Designing a minibinder against an Enterococcus PTS EIIA protein

This site on a PTS EIIA type-2 domain-containing protein from Enterococcus mixes greasy methionines, leucines and isoleucines with small serines, histidines and charged side chains. A binder has to cover the nonpolar surface without stripping water from polar groups and leaving them unpartnered. All structures and binding outcomes here are computed, and none comes from an experiment.

The target sequence is: MELISKELIDLNQSCSSKQEVFEQAAAIAFQHGRITDQEKVVEGLFQREAQTSTGMIDGFAIPHTQNEAVKVPSIIILRNAADIEWETMDDSNVRFVLAILIPKQAENNLHLKILSAISRKLMDERYRKFLLAAESRTEVVDLLEGIS

The starting 92-residue minibinder is: MSEEEREELERQKRKLEEALEIAIEFAKERGNEGAAEVLSEMKGAVEEGNQYGPYAGKFIAFILRDALDEEQFEDLKKDEDFRELFEEFLKS

The binder meets the target mainly through its second and third helices. Each step alters the best design so far, and the changed residues always belong to the binder.

The first step is D66E in the third helix, where the aspartate forms a salt bridge with target R48, hydrogen bonds to target H64 and rests against target L115. Predicted affinity rises, and E66 is carried forward. The glutamate keeps these interactions and also packs against H64, so its extra methylene probably gives the same charge a more comfortable reach.

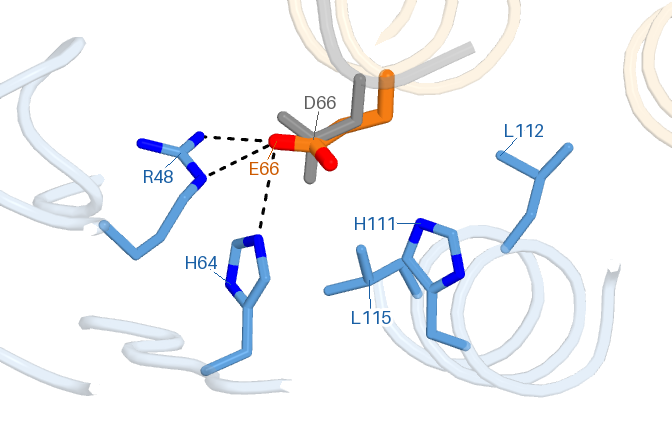
D66E is shown with target R48, H64 and L115, with the old side chain gray, the new one orange and target residues blue. Here and below, any dashes link polar atoms that lie close in one sampled model; the text goes by what most predictions agree on, which may be fewer bonds.

Next, Q51H replaces a loop glutamine that only grazes target M123 and D124. The change is predicted to be neutral and is not kept. Histidine finds no lasting contact, which suggests that the glutamine contributes little.

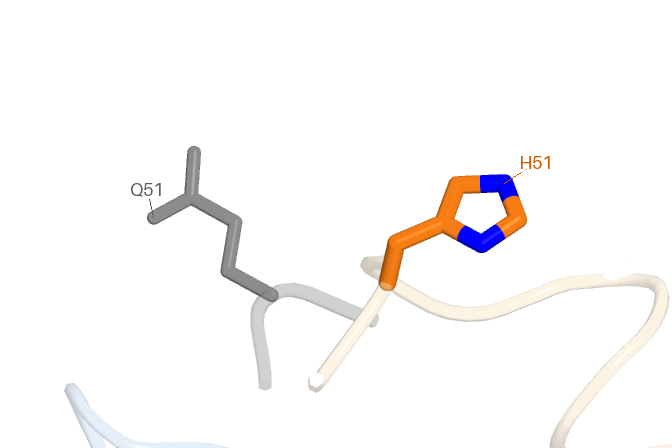
Q51H is shown, with no target residue near enough to draw.

Q51N, K58R and I63R pair that loop position with the third helix, where K58 lies against target M89 and hydrogen bonds to its backbone, and I63 sits on target L115, S116 and S119. Predicted binding is far weaker. N51 has no stable partner, R58 preserves the lysine's contacts, and R63 hydrogen bonds to S116 but leaves L115. Binder V38 and M42 also lose packing. Burying a charge at 63 is a plausible cause, although this step does not isolate it.

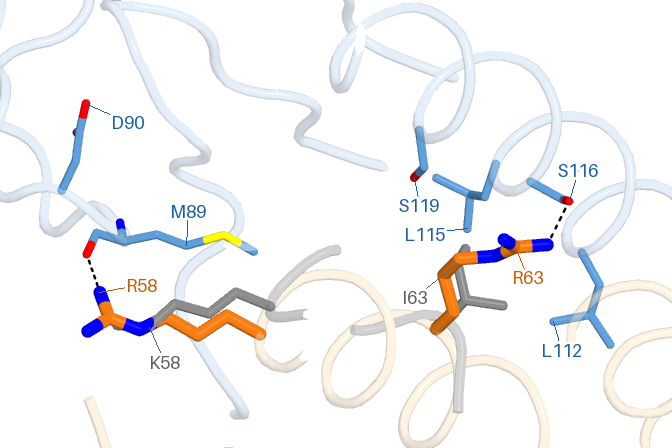
I63R and K58R are shown with target M89, L115, S116 and S119.

G34Q adds a side chain in the second helix, where glycine skims target N109 and L112. Predicted affinity holds level, so glycine stays. Q34 packs against N109 while binder V38 loses target K113, perhaps an even trade.

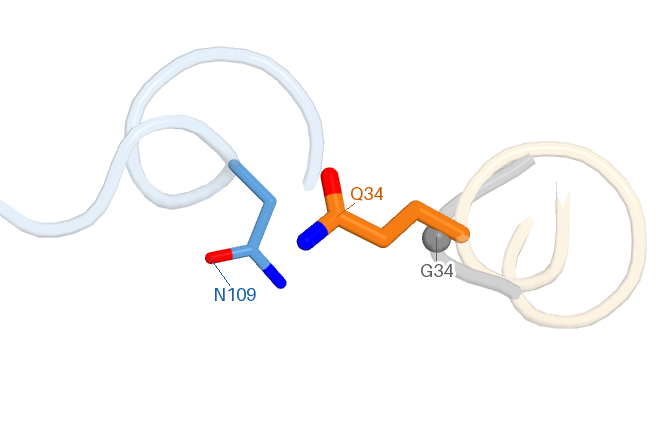
G34Q is shown beside target N109.

Q51G, Y55I and R65Q come together. Q51 is marginal, Y55 lies on target I57 and D90, and R65 brushes target T52. The set is predicted to be tolerated, without gain, and is not adopted. G51 and I55 make only glancing contacts and Q65 makes none that lasts, implying that the tyrosine's packing is dispensable.

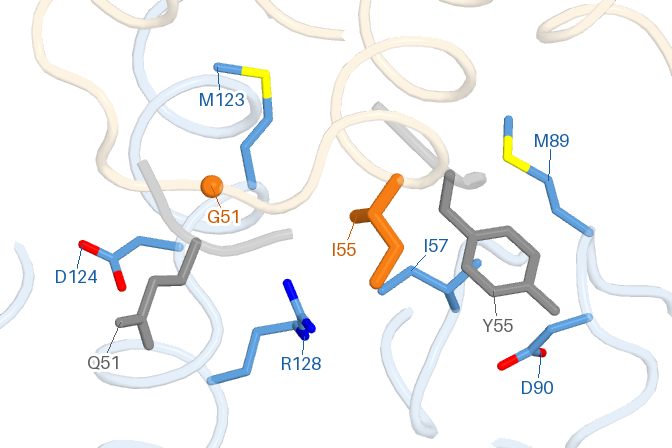
Y55I and Q51G are shown with target I57, D90, M123 and R128.

Q51K puts a positive charge on the loop beside target M123 and D124. Predicted binding is essentially unchanged, and glutamine remains. The lysine merely grazes these residues and target R120, forming no salt bridge with D124, probably because it lies too far out on the rim.

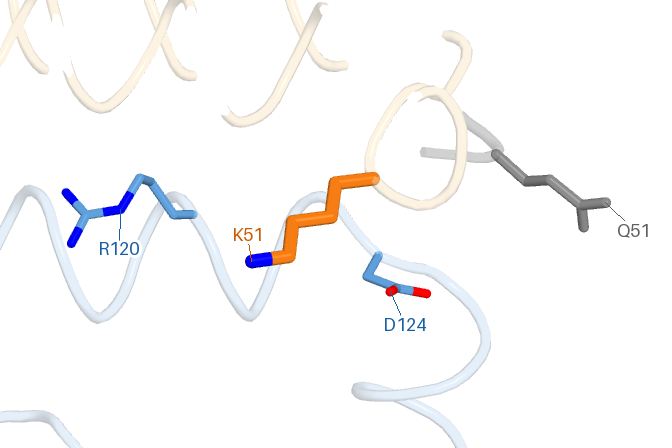
Q51K is shown with target R120 and D124, the old binder overlaid on the new pose.

G34W returns to the glycine near target N109 and L112. Predicted affinity falls. Tryptophan lies against target N109 and K113, while binder V38 loses target K113 and S116. Since glutamine is tolerated here, the trouble is probably a bulky, rigid ring that disturbs the neighbouring packing.

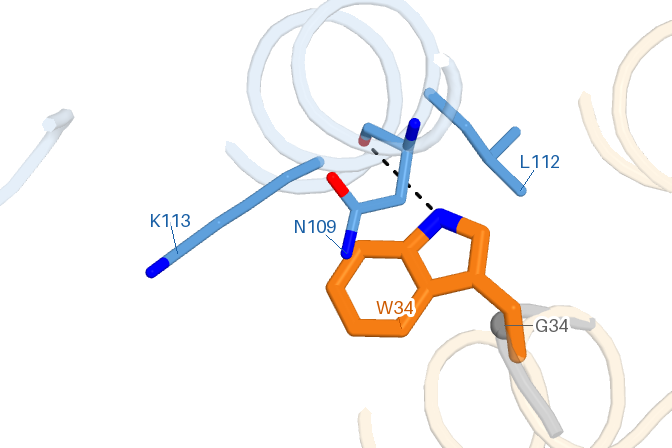
G34W is shown with target N109, L112 and K113.

The next step combines E41D, E66Q and A67V. E41 forms a salt bridge with target R120, E66 engages target R48, H64 and L115, and A67 touches target L112. Together they are predicted to be severely damaging. D41 hardly reaches R120, Q66 hydrogen bonds to R48 and the backbone of target S53 but leaves H64, and V67 stays on L112. The lost charge pairing is a likely cause, though the larger valine may contribute.

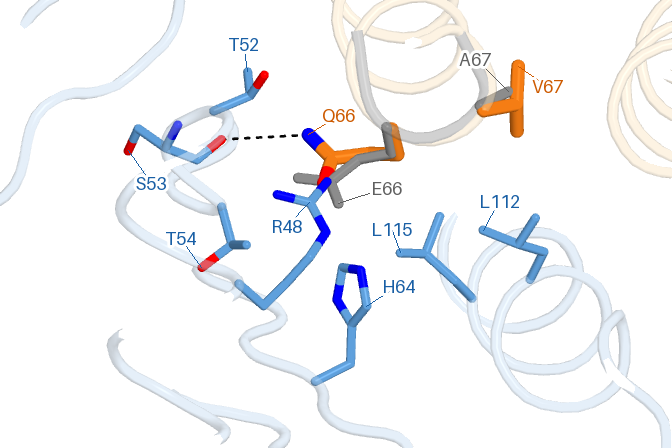
E66Q and A67V are shown with target R48, S53, H64 and L112, the old binder overlaid on the new pose.

V38K alone replaces a second-helix valine nestled against target L112, K113 and S116. Predicted affinity falls steeply. Lysine retains L112 and K113 but loses S116, and binder A45 comes off target R120. A compact nonpolar group probably fits better than a long cation beside the target's own lysine.

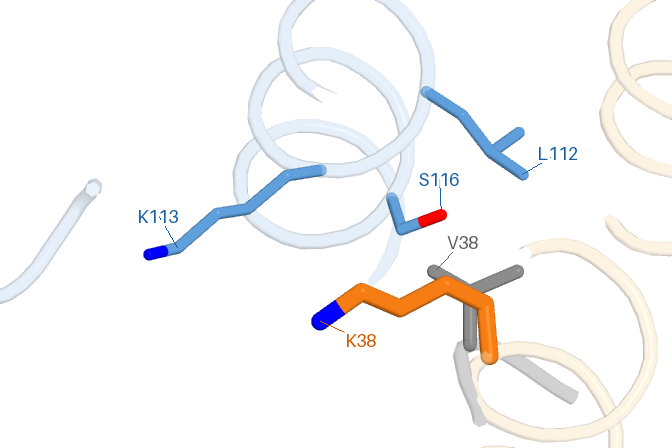
V38K is shown with target L112, K113 and S116.

R65Y changes the third-helix arginine that brushes target T52. It is predicted to be neutral and is left behind. Tyrosine packs against target R48 and T52 and hydrogen bonds to the target's Q51, while binder E66 gains a hydrogen bond to target H111. These added contacts do not explain the flat result.

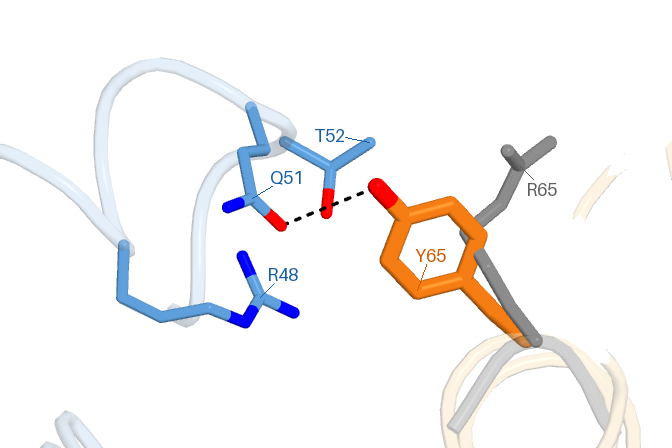
R65Y is shown with target R48, Q51 and T52.

E37I, A56R and I63V follow. E37 and A56 lightly touch target K113 and M123 respectively, whereas I63 is seated on target L115, S116 and S119. Predicted binding is much weaker. I37 has no persistent contact, R56 still only grazes M123, and V63 packs against S116 alone. The shorter side chain may leave a gap, but its companions could share the blame.

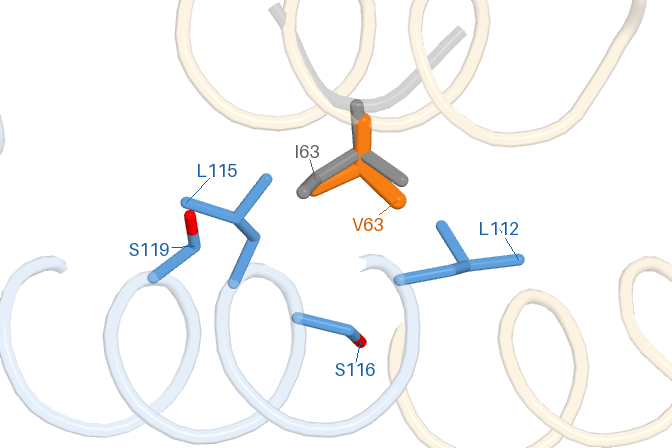
I63V is shown with target L112, L115, S116 and S119.

E37W, I63V and E66G alter the same glutamate and isoleucine, along with the partner of target R48 and H64. The combination is predicted to be strongly deleterious. W37 rests on target K113, but V63 retains only faint contacts and G66 loses the salt bridge and hydrogen bond. Packing at the edge apparently cannot offset these losses, and glycine may also loosen the helix.

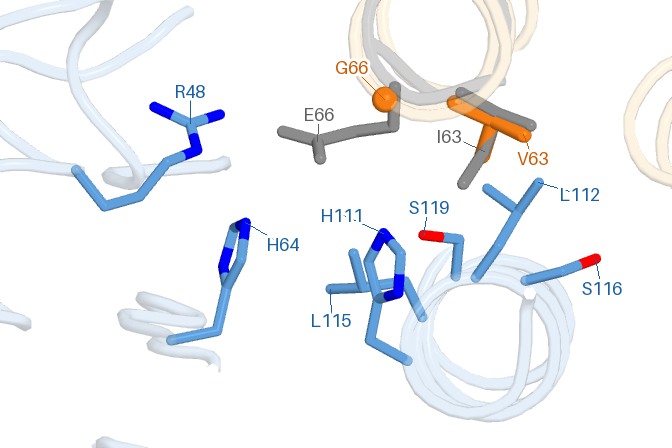
E66G and I63V are shown with target R48, H64, L115, S116 and S119.

E18A, A35L and Y55Q span three helices. E18 has no regular target contact, A35 skims target L112, and Y55 lies on target I57 and D90. Predicted binding is stronger, and all three join E66 in the best design so far. A18 stays clear of the target, L35 still only skims L112, and Q55 keeps I57, while binder I60 now packs against target M123. A subtle reseating may be responsible, but no single change can take the credit.

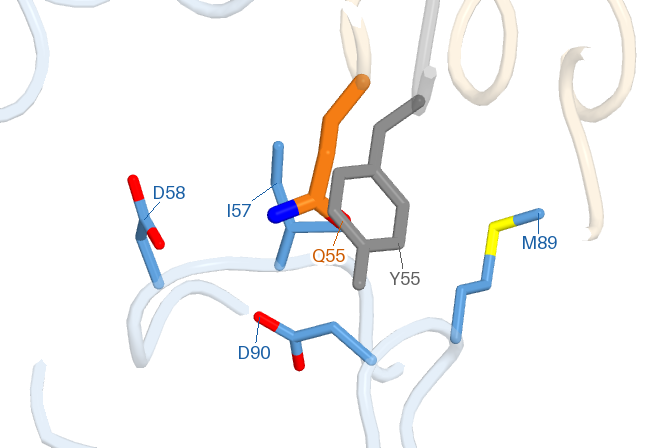
Y55Q is shown with target I57, D58, M89 and D90.

Q51Y, F59G and F62V are made on this new background. Q51 now grazes target D124, E125 and R126. F59 lies among target M56, I57, S119, L122 and M123, and F62 among target M56, I62, H64 and L115. Predicted affinity drops sharply. Y51 packs against target R120 and M123, but G59 and V62 scarcely reach the target, the binder shifts, and its E41 loses the salt bridge to R120. The two rings likely hold the pose by filling the nonpolar patch.

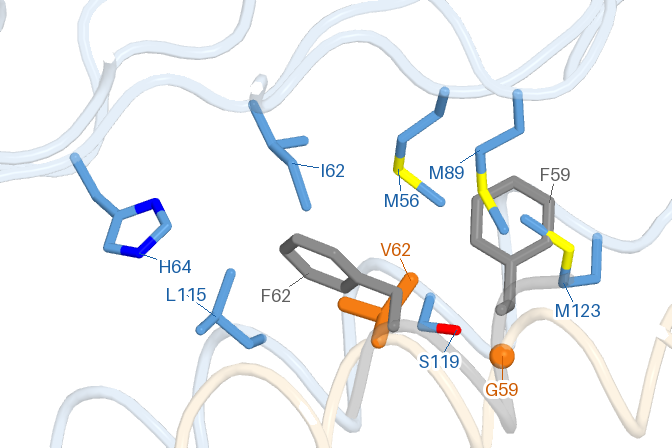
F62V and F59G are shown with target M56, I62, H64, L115 and M123.

G34Q is tried again, with the glycine now just brushing target N109. The prediction is again neutral, and glycine is retained. Glutamine packs against N109 as before, a peripheral contact that seems worth little.

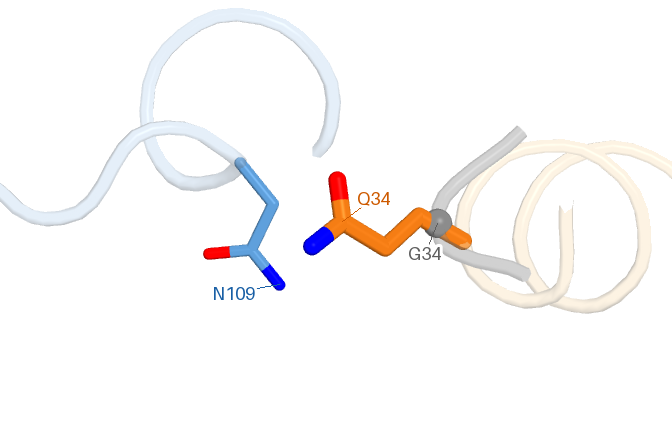
G34Q is shown next to target N109.

M42I, A67V and L90F change residues that respectively rest on target R120, rest on target L112 and graze target M89. The set is predicted to be highly damaging. I42 keeps R120 and adds target M123, V67 keeps L112, and F90 has no lasting contact, so the contacts offer no clear explanation. Branching close to the backbone at 42 or 67 might strain the helices or their fit.

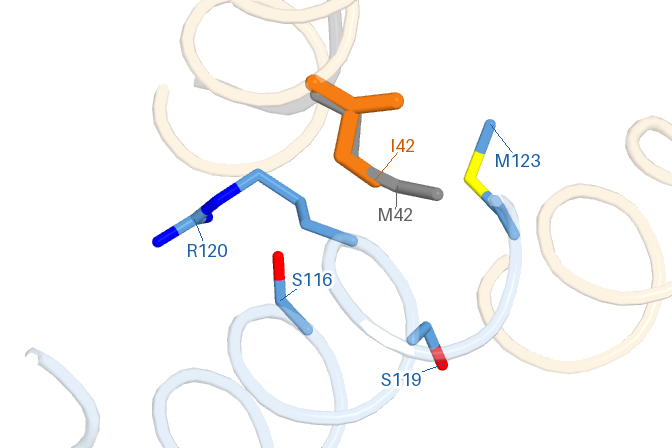
M42I is shown with target S116, S119, R120 and M123.

L35S, N50E and F59L alter residues that skim target L112 and R126, plus the ring lying among target M56, I57, S119, L122 and M123. Predicted binding is weaker. S35 and E50 remain marginal, and L59 keeps the nonpolar partners but loses S119. Binder Q55 gains a hydrogen bond to target D90, while binder V38, Y52 and F62 each lose some packing. Leucine may fill the space less fully, though its effect is not separated from the others.

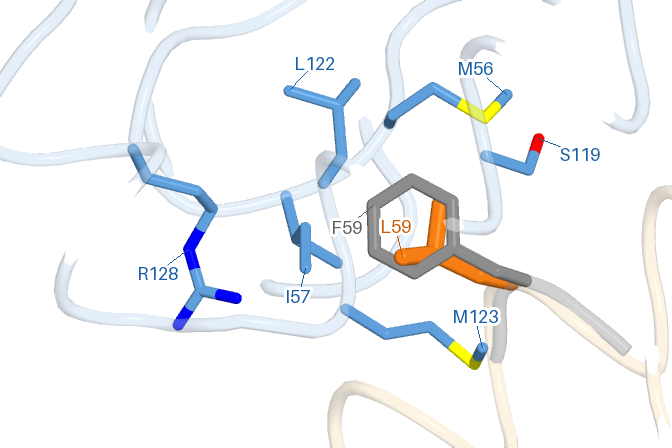
F59L is shown with target M56, I57, S119, L122 and M123.

The best design overall carries E18A, A35L, Y55Q and D66E. It is predicted to bind far more strongly than the starting design, and its interface is modelled with confidence.

Its sequence is: MSEEEREELERQKRKLEAALEIAIEFAKERGNEGLAEVLSEMKGAVEEGNQYGPQAGKFIAFILREALDEEQFEDLKKDEDFRELFEEFLKS

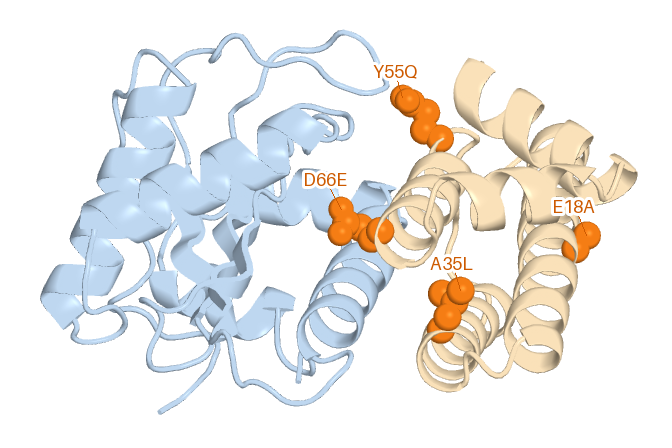
The final complex is shown with the target pale blue, the binder pale orange and the side chains that differ from the start as orange spheres.

The predictions favor a binder whose third helix lays large nonpolar side chains across the site: F59 and F62 on the patch around target M56, and I63 against target L115, S116 and S119. They also favor flanking acids, with glutamate preferred over aspartate at 66 to meet target R48 and H64, and E41 paired with target R120. A compact V38 suits the surface around target L112 and S116. The preferences at 38 and 66 rest on single changes, while those at 41, 59, 62 and 63 are inferred from combinations.

Binder positions 51, 55 and 65 accept varied side chains, and extra contacts at the rim bring little predicted benefit. The predictions argue against lysine at 38 and tryptophan at 34 and, less directly, against shrinking the central nonpolar residues, placing a charge at 63, giving up the salt bridges or replacing A67 with valine.